Designing a nanobody against the ATP synthase epsilon chain

The target is the epsilon chain of bacterial ATP synthase. The site is a largely hydrophobic surface of beta strands, dotted with polar side chains and edged by loops carrying charged residues.

Target sequence: MAQSQQLTLSVVTPESSIVTDVAVESIILPGEEGQLTILPGHINFITPLRPGTFAYKVGGEFQIAFLSGGFAQVFNGNVSVLAETLDMAQDLDLAATELSVAEYKRELEALKVGTAEYSALVEKRDFALAKIRTAQKKIH

Starting nanobody sequence: EVQLVESGGGQVETGGSLRLSCQASGSTSRIVAMAWFRQRPGKEREFVATIFIRFNFVTYGSSVKGRFTISRDNAKSTVYLQMNSLKPEDTAVYYCYAYQRRGDSWGQGTQVTVSS

Predicted structure:
Amino acid sequence: MAQSQQLTLSVVTPESSIVTDVAVESIILPGEEGQLTILPGHINFITPLRPGTFAYKVGGEFQIAFLSGGFAQVFNGNVSVLAETLDMAQDLDLAATELSVAEYKRELEALKVGTAEYSALVEKRDFALAKIRTAQKKIH
Amino acid sequence: EVQLVESGGGQVETGGSLRLSCQASGSTSRIVAMAWFRQRPGKEREFVATIFIRFNFVTYGSSVKGRFTISRDNAKSTVYLQMNSLKPEDTAVYYCYAYQRRGDSWGQGTQVTVSS
């Protein structure tokens, strides 16, 4: 049999299986050191994921979601994405999230850089910004 | 720190079955996934099966899918590998592996020998 460079995806949360063994063209994951793009032939690994945009391409179109964190496993072209929570881009409340970001930015102006309070608020802002990017369906 | 102890290895005939156990002890609350790997004679260590604890989700290497089943007992911090329809090429040292976000742990291994 000729070698197949097929990429399959399964996506689960602790509560449910979202996608099971779907053939995909590519997968985009929010890795801790930056965006990861998984293509057919990618090497094997397990990695934690940070909050951010998760996407996969089927039939020339991306399916785009926000994941709040989790893990990904790649073994021999089989990709398993384990998401703590997963929200499809179209289900995100863009307007509410934009208001939250505006509020966080204002609060940060009043805090001293290097404090635990500042760092915690930066994390909240960055989490919300990642949701905005996902809701706008921006893929880098 | 997590310590892993495998058991259940041994010698079995082609077509037979074995059940491997891996008991985790120590700081087990931080374990994300437990897995089985094997090292066949003259080969590199290869993936066999994974179970993600909080997700209760399992994956298998292609050469064992349909024949091996990974499972766990939450109360005992123990992971099992049920190996059915064994073949001579399944002869290997089987290692238990635990993945934690900031590190990993390996067991010492248990020998499985499948005779023709």
């Amino acid at each position: 049999m000729a070698q197949s460079q097929q990429l399959t995806l399964s996506v689960v949360t602790p509560e449910s299986s979202i996608v099971t063994d779907v053939a995909v063209e590519s997968i985009i994951l929010p890795g801790e050191e930056g965006q990861l793009t998984i293509l057919p032939g990618h090497i094997n690994f397990i990695t934690p994921l940070r909050p951010g945009t998760f996407a996969y391409k089927v039939g020339g179109e991306f399916q785009i979601a926000f994941l709040s964190g989790g893990f990904a496993q790649v073994f021999n072209g089989n990709v398993s994405v384990l998401a703590e929570t997963l929200d499809m881009a179209q289900d995100l409340d863009l307007a509410a999230t934009e208001l939250s970001v505006a509020e966080y930015k204002r609060e940060l102006e009043a805090l001293k850089v290097g404090t635990a309070e500042y760092s915690a608020l930066v994390e909240k802002r960055d989490f919300a910004l990642a949701k905005i990017r996902t809701a706008q369906k921006k893929i880098h | 720190e997590v310590q892993l102890v495998e058991s259940g290895g041994g010698q079995v005939e082609t077509g037979g079955s074995l059940r491997l156990s891996c008991q985790a002890s120590g700081s087990t609350s931080r374990i994300v996934a437990m897995a089985w790997f094997r090292q066949r004679p003259g080969k590199e260590r290869e993936f066999v099966a994974t179970i993600f604890i909080r997700f209760n989700f399992v994956t298998y290497g292609s050469s064992v899918k349909g024949r091996f089943t990974i499972s766990r007992d939450n109360a005992k911090s123990t992971v099992y590998l049920q190996m059915n329809s064994l073949k001579p090429e399944d002869t290997a040292v089987y290692y238990c592996y635990a993945y934690q976000r900031r590190g990993d742990s390996w067991g010492q291994g248990t020998q499985v020998t499948v005779s023709s």

All structures and binding effects here are computed predictions, not experimental measurements. Numbering runs sequentially along each chain rather than by an antibody scheme.

At the start, the binder's CDR2 rests F52, F55 and F57 around target L82, hydrogen-bonds to target Q73 through T50 and T59, and pairs R54 with target E84. In CDR3, Y99 lies against target I46 and F71, while R101 pairs with target E32. CDR1's V32 and framework F47 touch target F71 and F75, respectively.

1. What happens when T50W, R54E and F57L enter CDR2 together? Result: a large predicted loss, so the starting design stays. The variant cannot be placed reliably, leaving its contacts unknown. Plausibly, glutamate repels target E84, which arginine attracted, and tryptophan crowds target Q73.

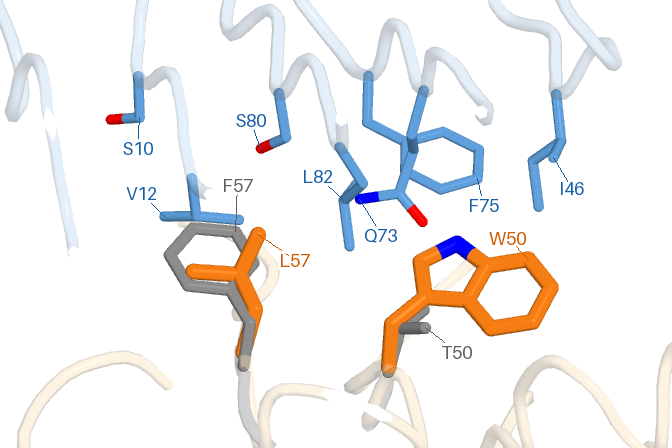
F57L and T50W overlaid on the earlier pose near target V12, Q73 and L82, with old side chains gray, new ones orange and target residues blue. Throughout, dashed lines are the polar contacts of just the one model drawn; some don't hold up in repeat predictions, and the text doesn't count them.

2. How does the binder fare with F52L, Y99F and R101F? Result: it ranks worse, and the mutations are dropped. Its binding position is uncertain. Phenylalanine cannot keep R101's salt bridge to target E32, and leucine offers target Q73 and L82 less surface, though neither effect is isolated.

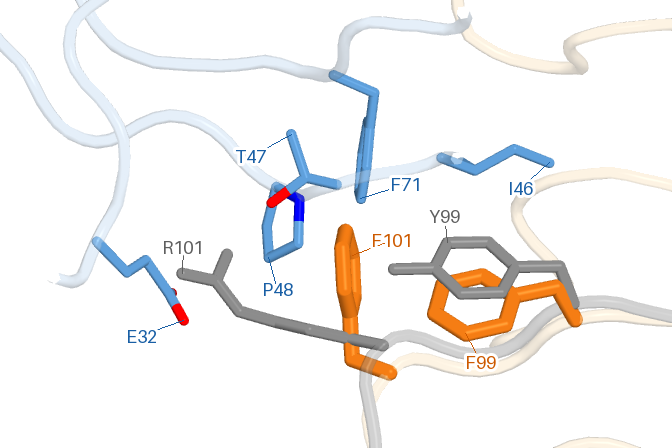
R101F and Y99F overlaid on the earlier pose near target E32, I46 and F71.

3. What do R54K and F57V do? Result: the pair is expected to reduce affinity and is set aside. K54 holds no lasting contact in place of the salt bridge to target E84, and V57 touches target P14 instead of V12, S80 and L82. The binder shifts, bringing its F37 and Y97 onto target I46 and F71, but its V32, F52 and F55 all lose contacts. The exchange apparently does not pay.

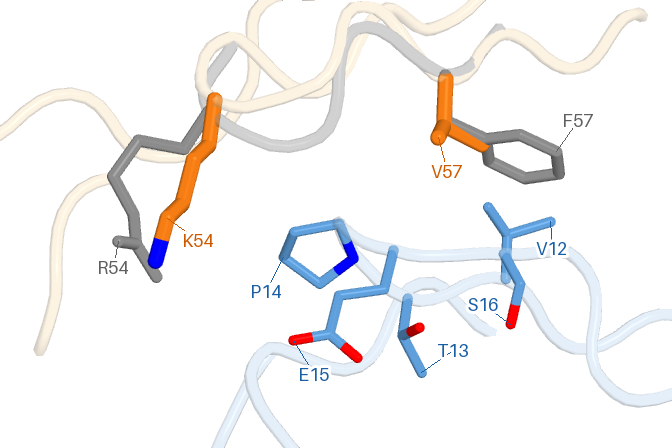
F57V and R54K near target V12, T13 and P14, with the old binder overlaid on the new pose.

4. What follows from F52R, R54K and R101L? Result: the variant ranks far worse and is discarded. No dependable pose emerges. Placing a charge beside hydrophobic target L82 while removing the partner of target E32 may contribute.

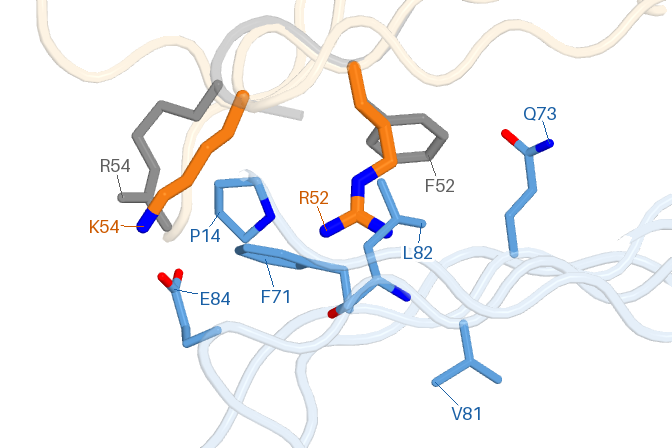
F52R and R54K overlaid on the earlier pose near target Q73, L82 and E84.

5. How does T50V do alone? Result: a predicted loss, so threonine stays. Valine is similar in size but lacks the hydroxyl that bonds to target Q73. That bond probably matters in the starting design, although the variant's pose is too uncertain to confirm it.

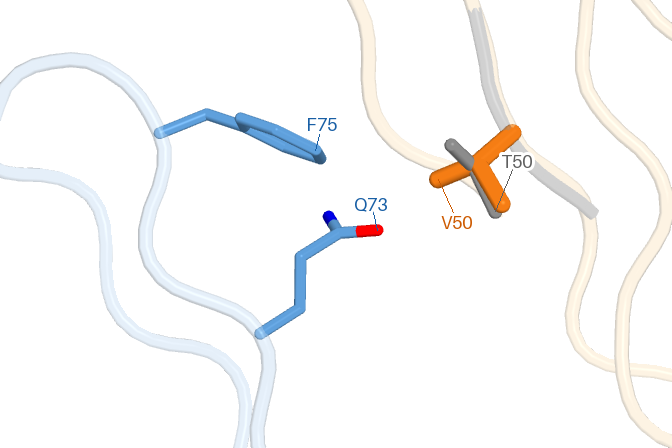
T50V overlaid on the earlier pose beside target Q73 and F75.

6. What is the effect of F52W? Result: it is expected to enhance affinity, and this variant becomes the best design so far. Tryptophan keeps phenylalanine's contacts with target Q73 and L82 and extends to I46 and F71. It also hydrogen-bonds to Q73, while binder T50 stops doing so. A broad ring bearing an NH donor seems to suit this mix of hydrophobic and polar neighbors.

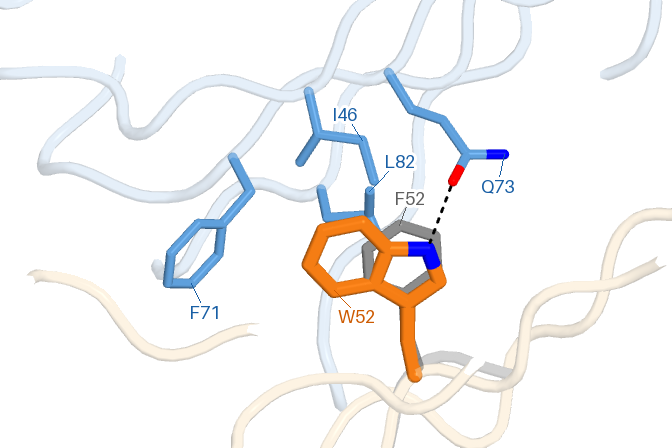
F52W among target I46, F71, Q73 and L82.

7. With W52 in place, what do T50R, F55H and Y99S bring? Result: a large predicted loss, and none is kept. The binder's placement is unresolved. T50 was only grazing target Q73 and F75, but F55 covered target T13, P14, L82 and A83, and Y99 covered I46 and F71. More polar replacements may serve these patches poorly.

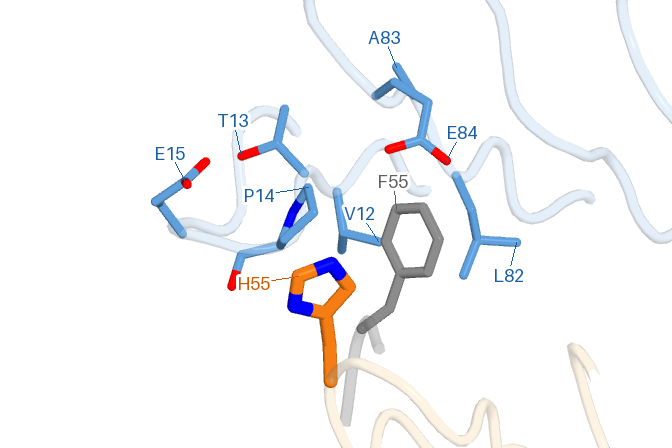
F55H overlaid on the earlier pose near target P14, L82 and A83.

8. Where do W52N and T59L leave the design? Result: it ranks far worse, so both are rejected. There is no trustworthy pose to inspect. Asparagine probably cannot span tryptophan's hydrophobic patch, and leucine has no hydroxyl to continue T59's bond to target Q73.

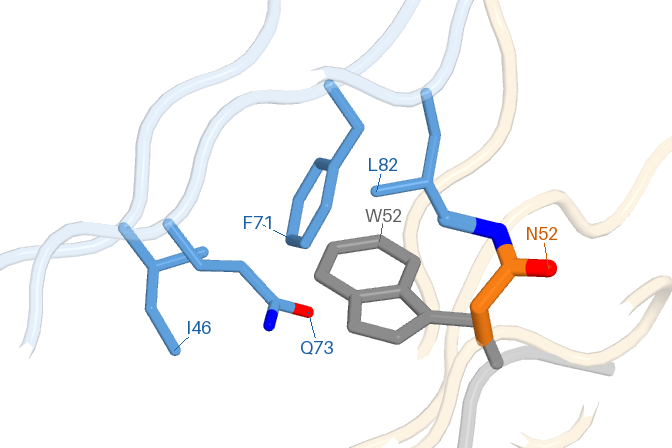
W52N beside target I46, F71, Q73 and L82.

9. What does R54K do by itself? Result: it is expected to reduce affinity sharply, and the F52W variant remains the best design so far. The salt bridge to target E84 disappears, lysine finds no stable partner, and the binder adopts a different pose. In this setting, arginine's broad charged group may anchor the loop better.

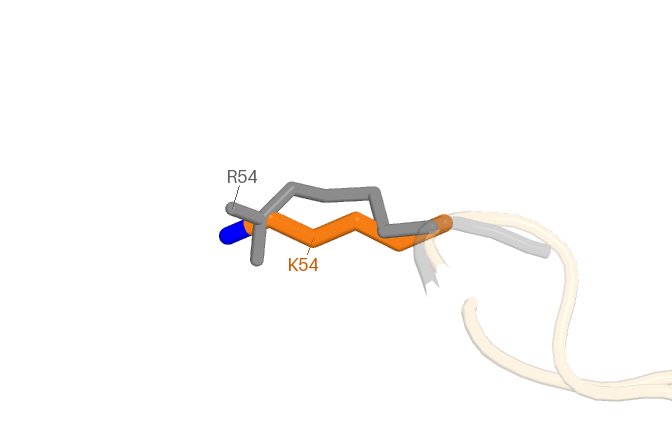
R54K with the old binder overlaid on the new pose and no target residue near enough to draw.

10. How do W52H, F55Y and F57L fare together? Result: they rank far worse and are left behind. No reliable arrangement is found. All three original rings touch target L82, so shrinking two and adding a hydroxyl to the third may disrupt the cluster.

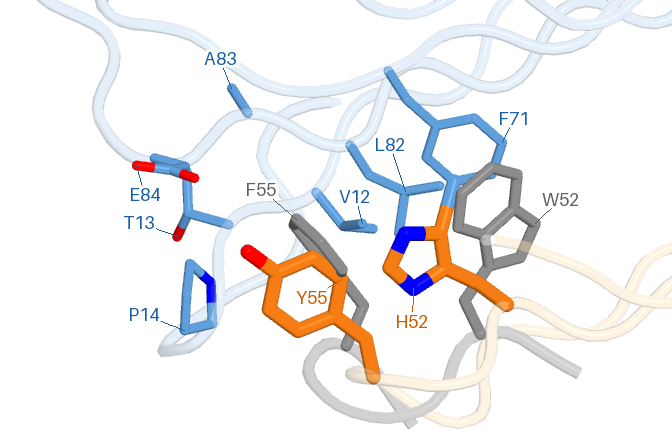
F55Y and W52H near target P14, F71 and L82.

11. What changes with Y99M in CDR3? Result: predicted affinity is essentially unchanged, and the variant is not adopted. Methionine retains target I46 and F71 and adds T47 and P48, while binder R101 gains hydrogen bonds to the backbone of target L49 and G70. A flexible hydrophobic chain can apparently replace the ring, but the extra contacts bring no evident benefit.

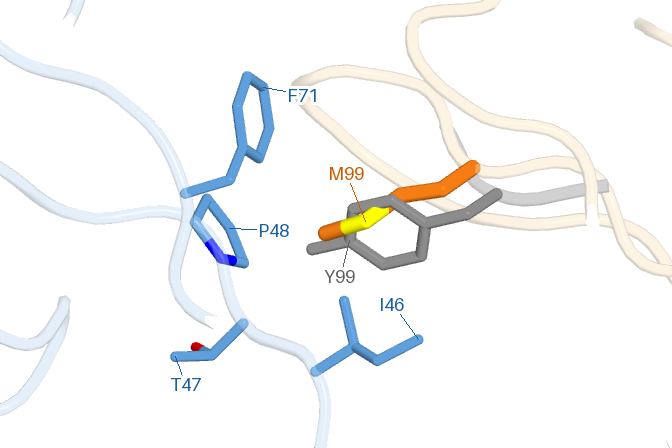
Y99M beside target I46, T47, P48 and F71.

12. What comes of combining R54K, F57Y and Y99M? Result: a predicted gain, and all three join W52 in the best design so far. Y57 preserves the packing against target V12, S80 and L82 and adds a hydrogen bond to S80. K54 touches target P14 instead of pairing with E84, and M99 meets target I46, T47 and F71. Tyrosine's hydroxyl may help, but F57Y is not tested alone, and the contacts do not explain why lysine is now tolerated.

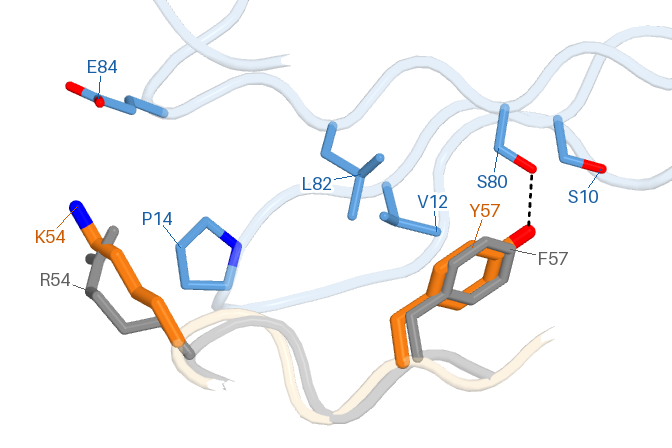
F57Y and R54K near target V12, P14, S80, L82 and E84.

13. From there, what do K54L and Y57N do? Result: the pair is expected to reduce affinity greatly and is dropped. With the pose in doubt, possible causes are the missing ring over target V12 and L82 and the missing positive charge near target E84.

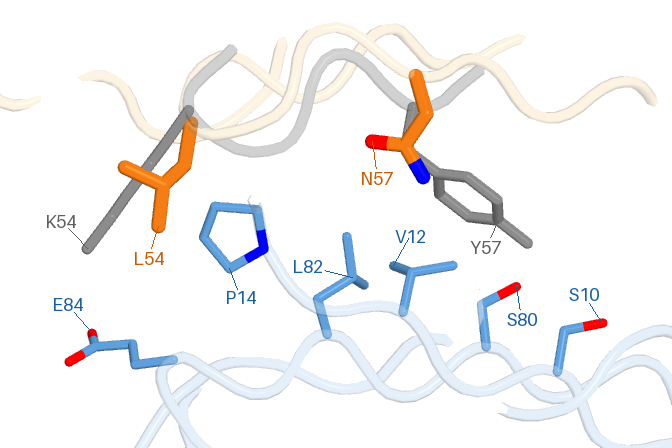
Y57N and K54L overlaid on the earlier pose near target P14, S80 and L82.

14. How about Y57I with M99N? Result: this variant ranks far worse and is not retained. Its contacts cannot be assigned. Isoleucine lacks tyrosine's ring and its means of bonding to target S80, while polar asparagine likely suits target I46 and F71 less than methionine does.

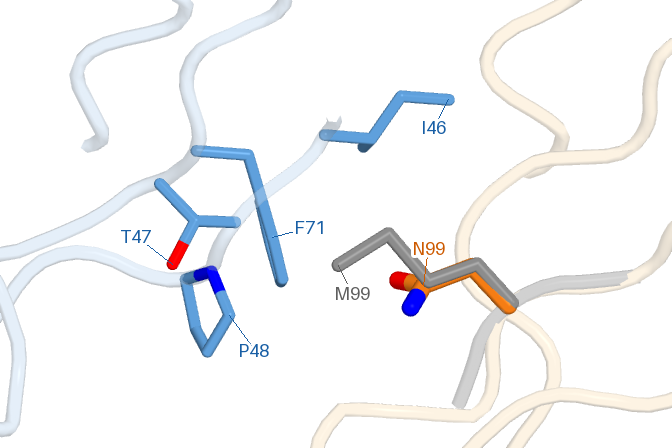
M99N overlaid on the earlier pose near target I46, T47 and F71.

15. What happens with F55W and R102Y? Result: the variant ranks better and becomes the best design so far. W55 keeps contact with target V12, T13, P14, L82 and A83, reaches F71 and E84, and hydrogen-bonds to the A83 backbone. In CDR3, where R102 had no consistent partner, Y102 rests against target E32 and hydrogen-bonds to it. Binder M99 lets go of target T47. Both new rings combine packing with a polar bond, so either or both may account for the gain.

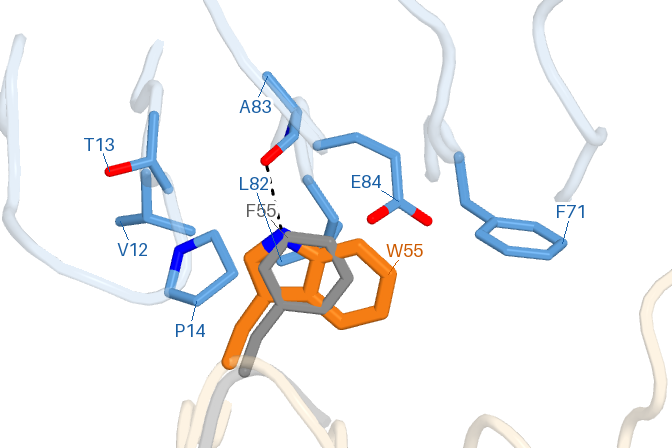
F55W among target V12, P14, F71, L82, A83 and E84.

16. What do W52F, W55E and Y57F make of the CDR2 cluster? Result: a large predicted loss, so none is carried forward. No clear pose is obtained. The mutations remove the ring NH groups suited to bonding with target Q73 and A83, and glutamate may be unwelcome on a hydrophobic patch beside target E84.

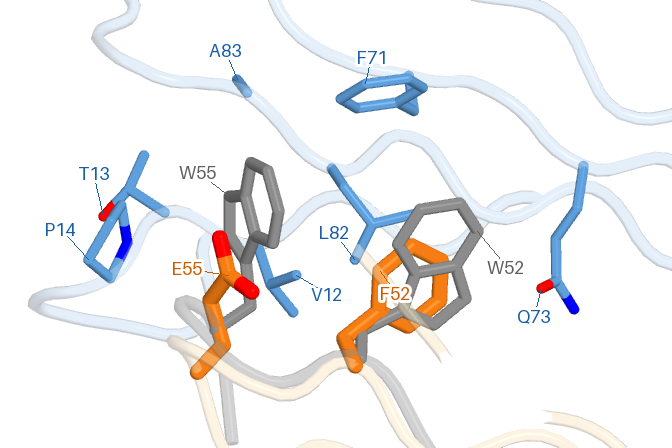
W55E and W52F overlaid on the earlier pose near target F71, Q73, L82 and A83.

The best design overall is variant 15, carrying F52W, R54K, F55W, F57Y, Y99M and R102Y. It ranks far better than the start, and its interface is predicted with confidence.

Final sequence: EVQLVESGGGQVETGGSLRLSCQASGSTSRIVAMAWFRQRPGKEREFVATIWIKWNYVTYGSSVKGRFTISRDNAKSTVYLQMNSLKPEDTAVYYCYAMQRYGDSWGQGTQVTVSS

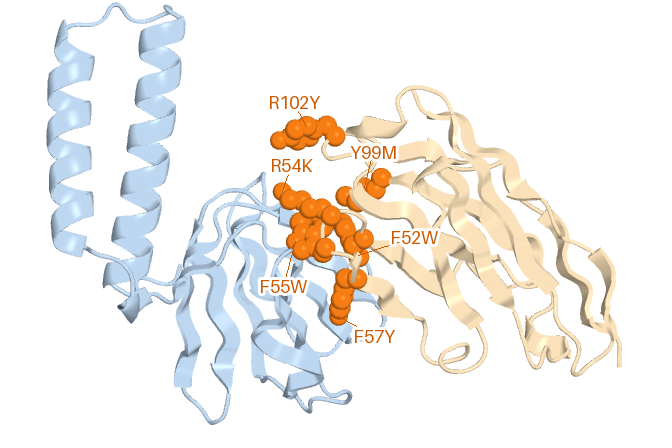
The final complex, with the target pale blue, the binder pale orange and side chains that differ from the start as orange spheres.

For this target, the predictions favor large CDR2 aromatics that can also hydrogen-bond. Binder W52 covers target I46, F71 and L82 and bonds to Q73, while W55 spreads from target P14 to F71 and bonds to the A83 backbone. Position 57 appears to want a ring over target V12 and L82, although tyrosine's bond to S80 is absent from the final model.

Around this core, they favor methionine or tyrosine at binder position 99 against target I46 and F71, a hydroxyl at 59 for target Q73, and binder R101 and Y102 facing target E32. Binder V32 and F47 add hydrophobic contacts but are never varied. A positive charge at 54 suits target E84, subject to context: lysine forms that salt bridge in the final design, yet brings a large predicted loss when introduced alone. The predictions disfavor small or charged replacements in the aromatic cluster, acidic residues near target E84 and small polar residues at 99, though these warnings rest on variants with several mutations at once.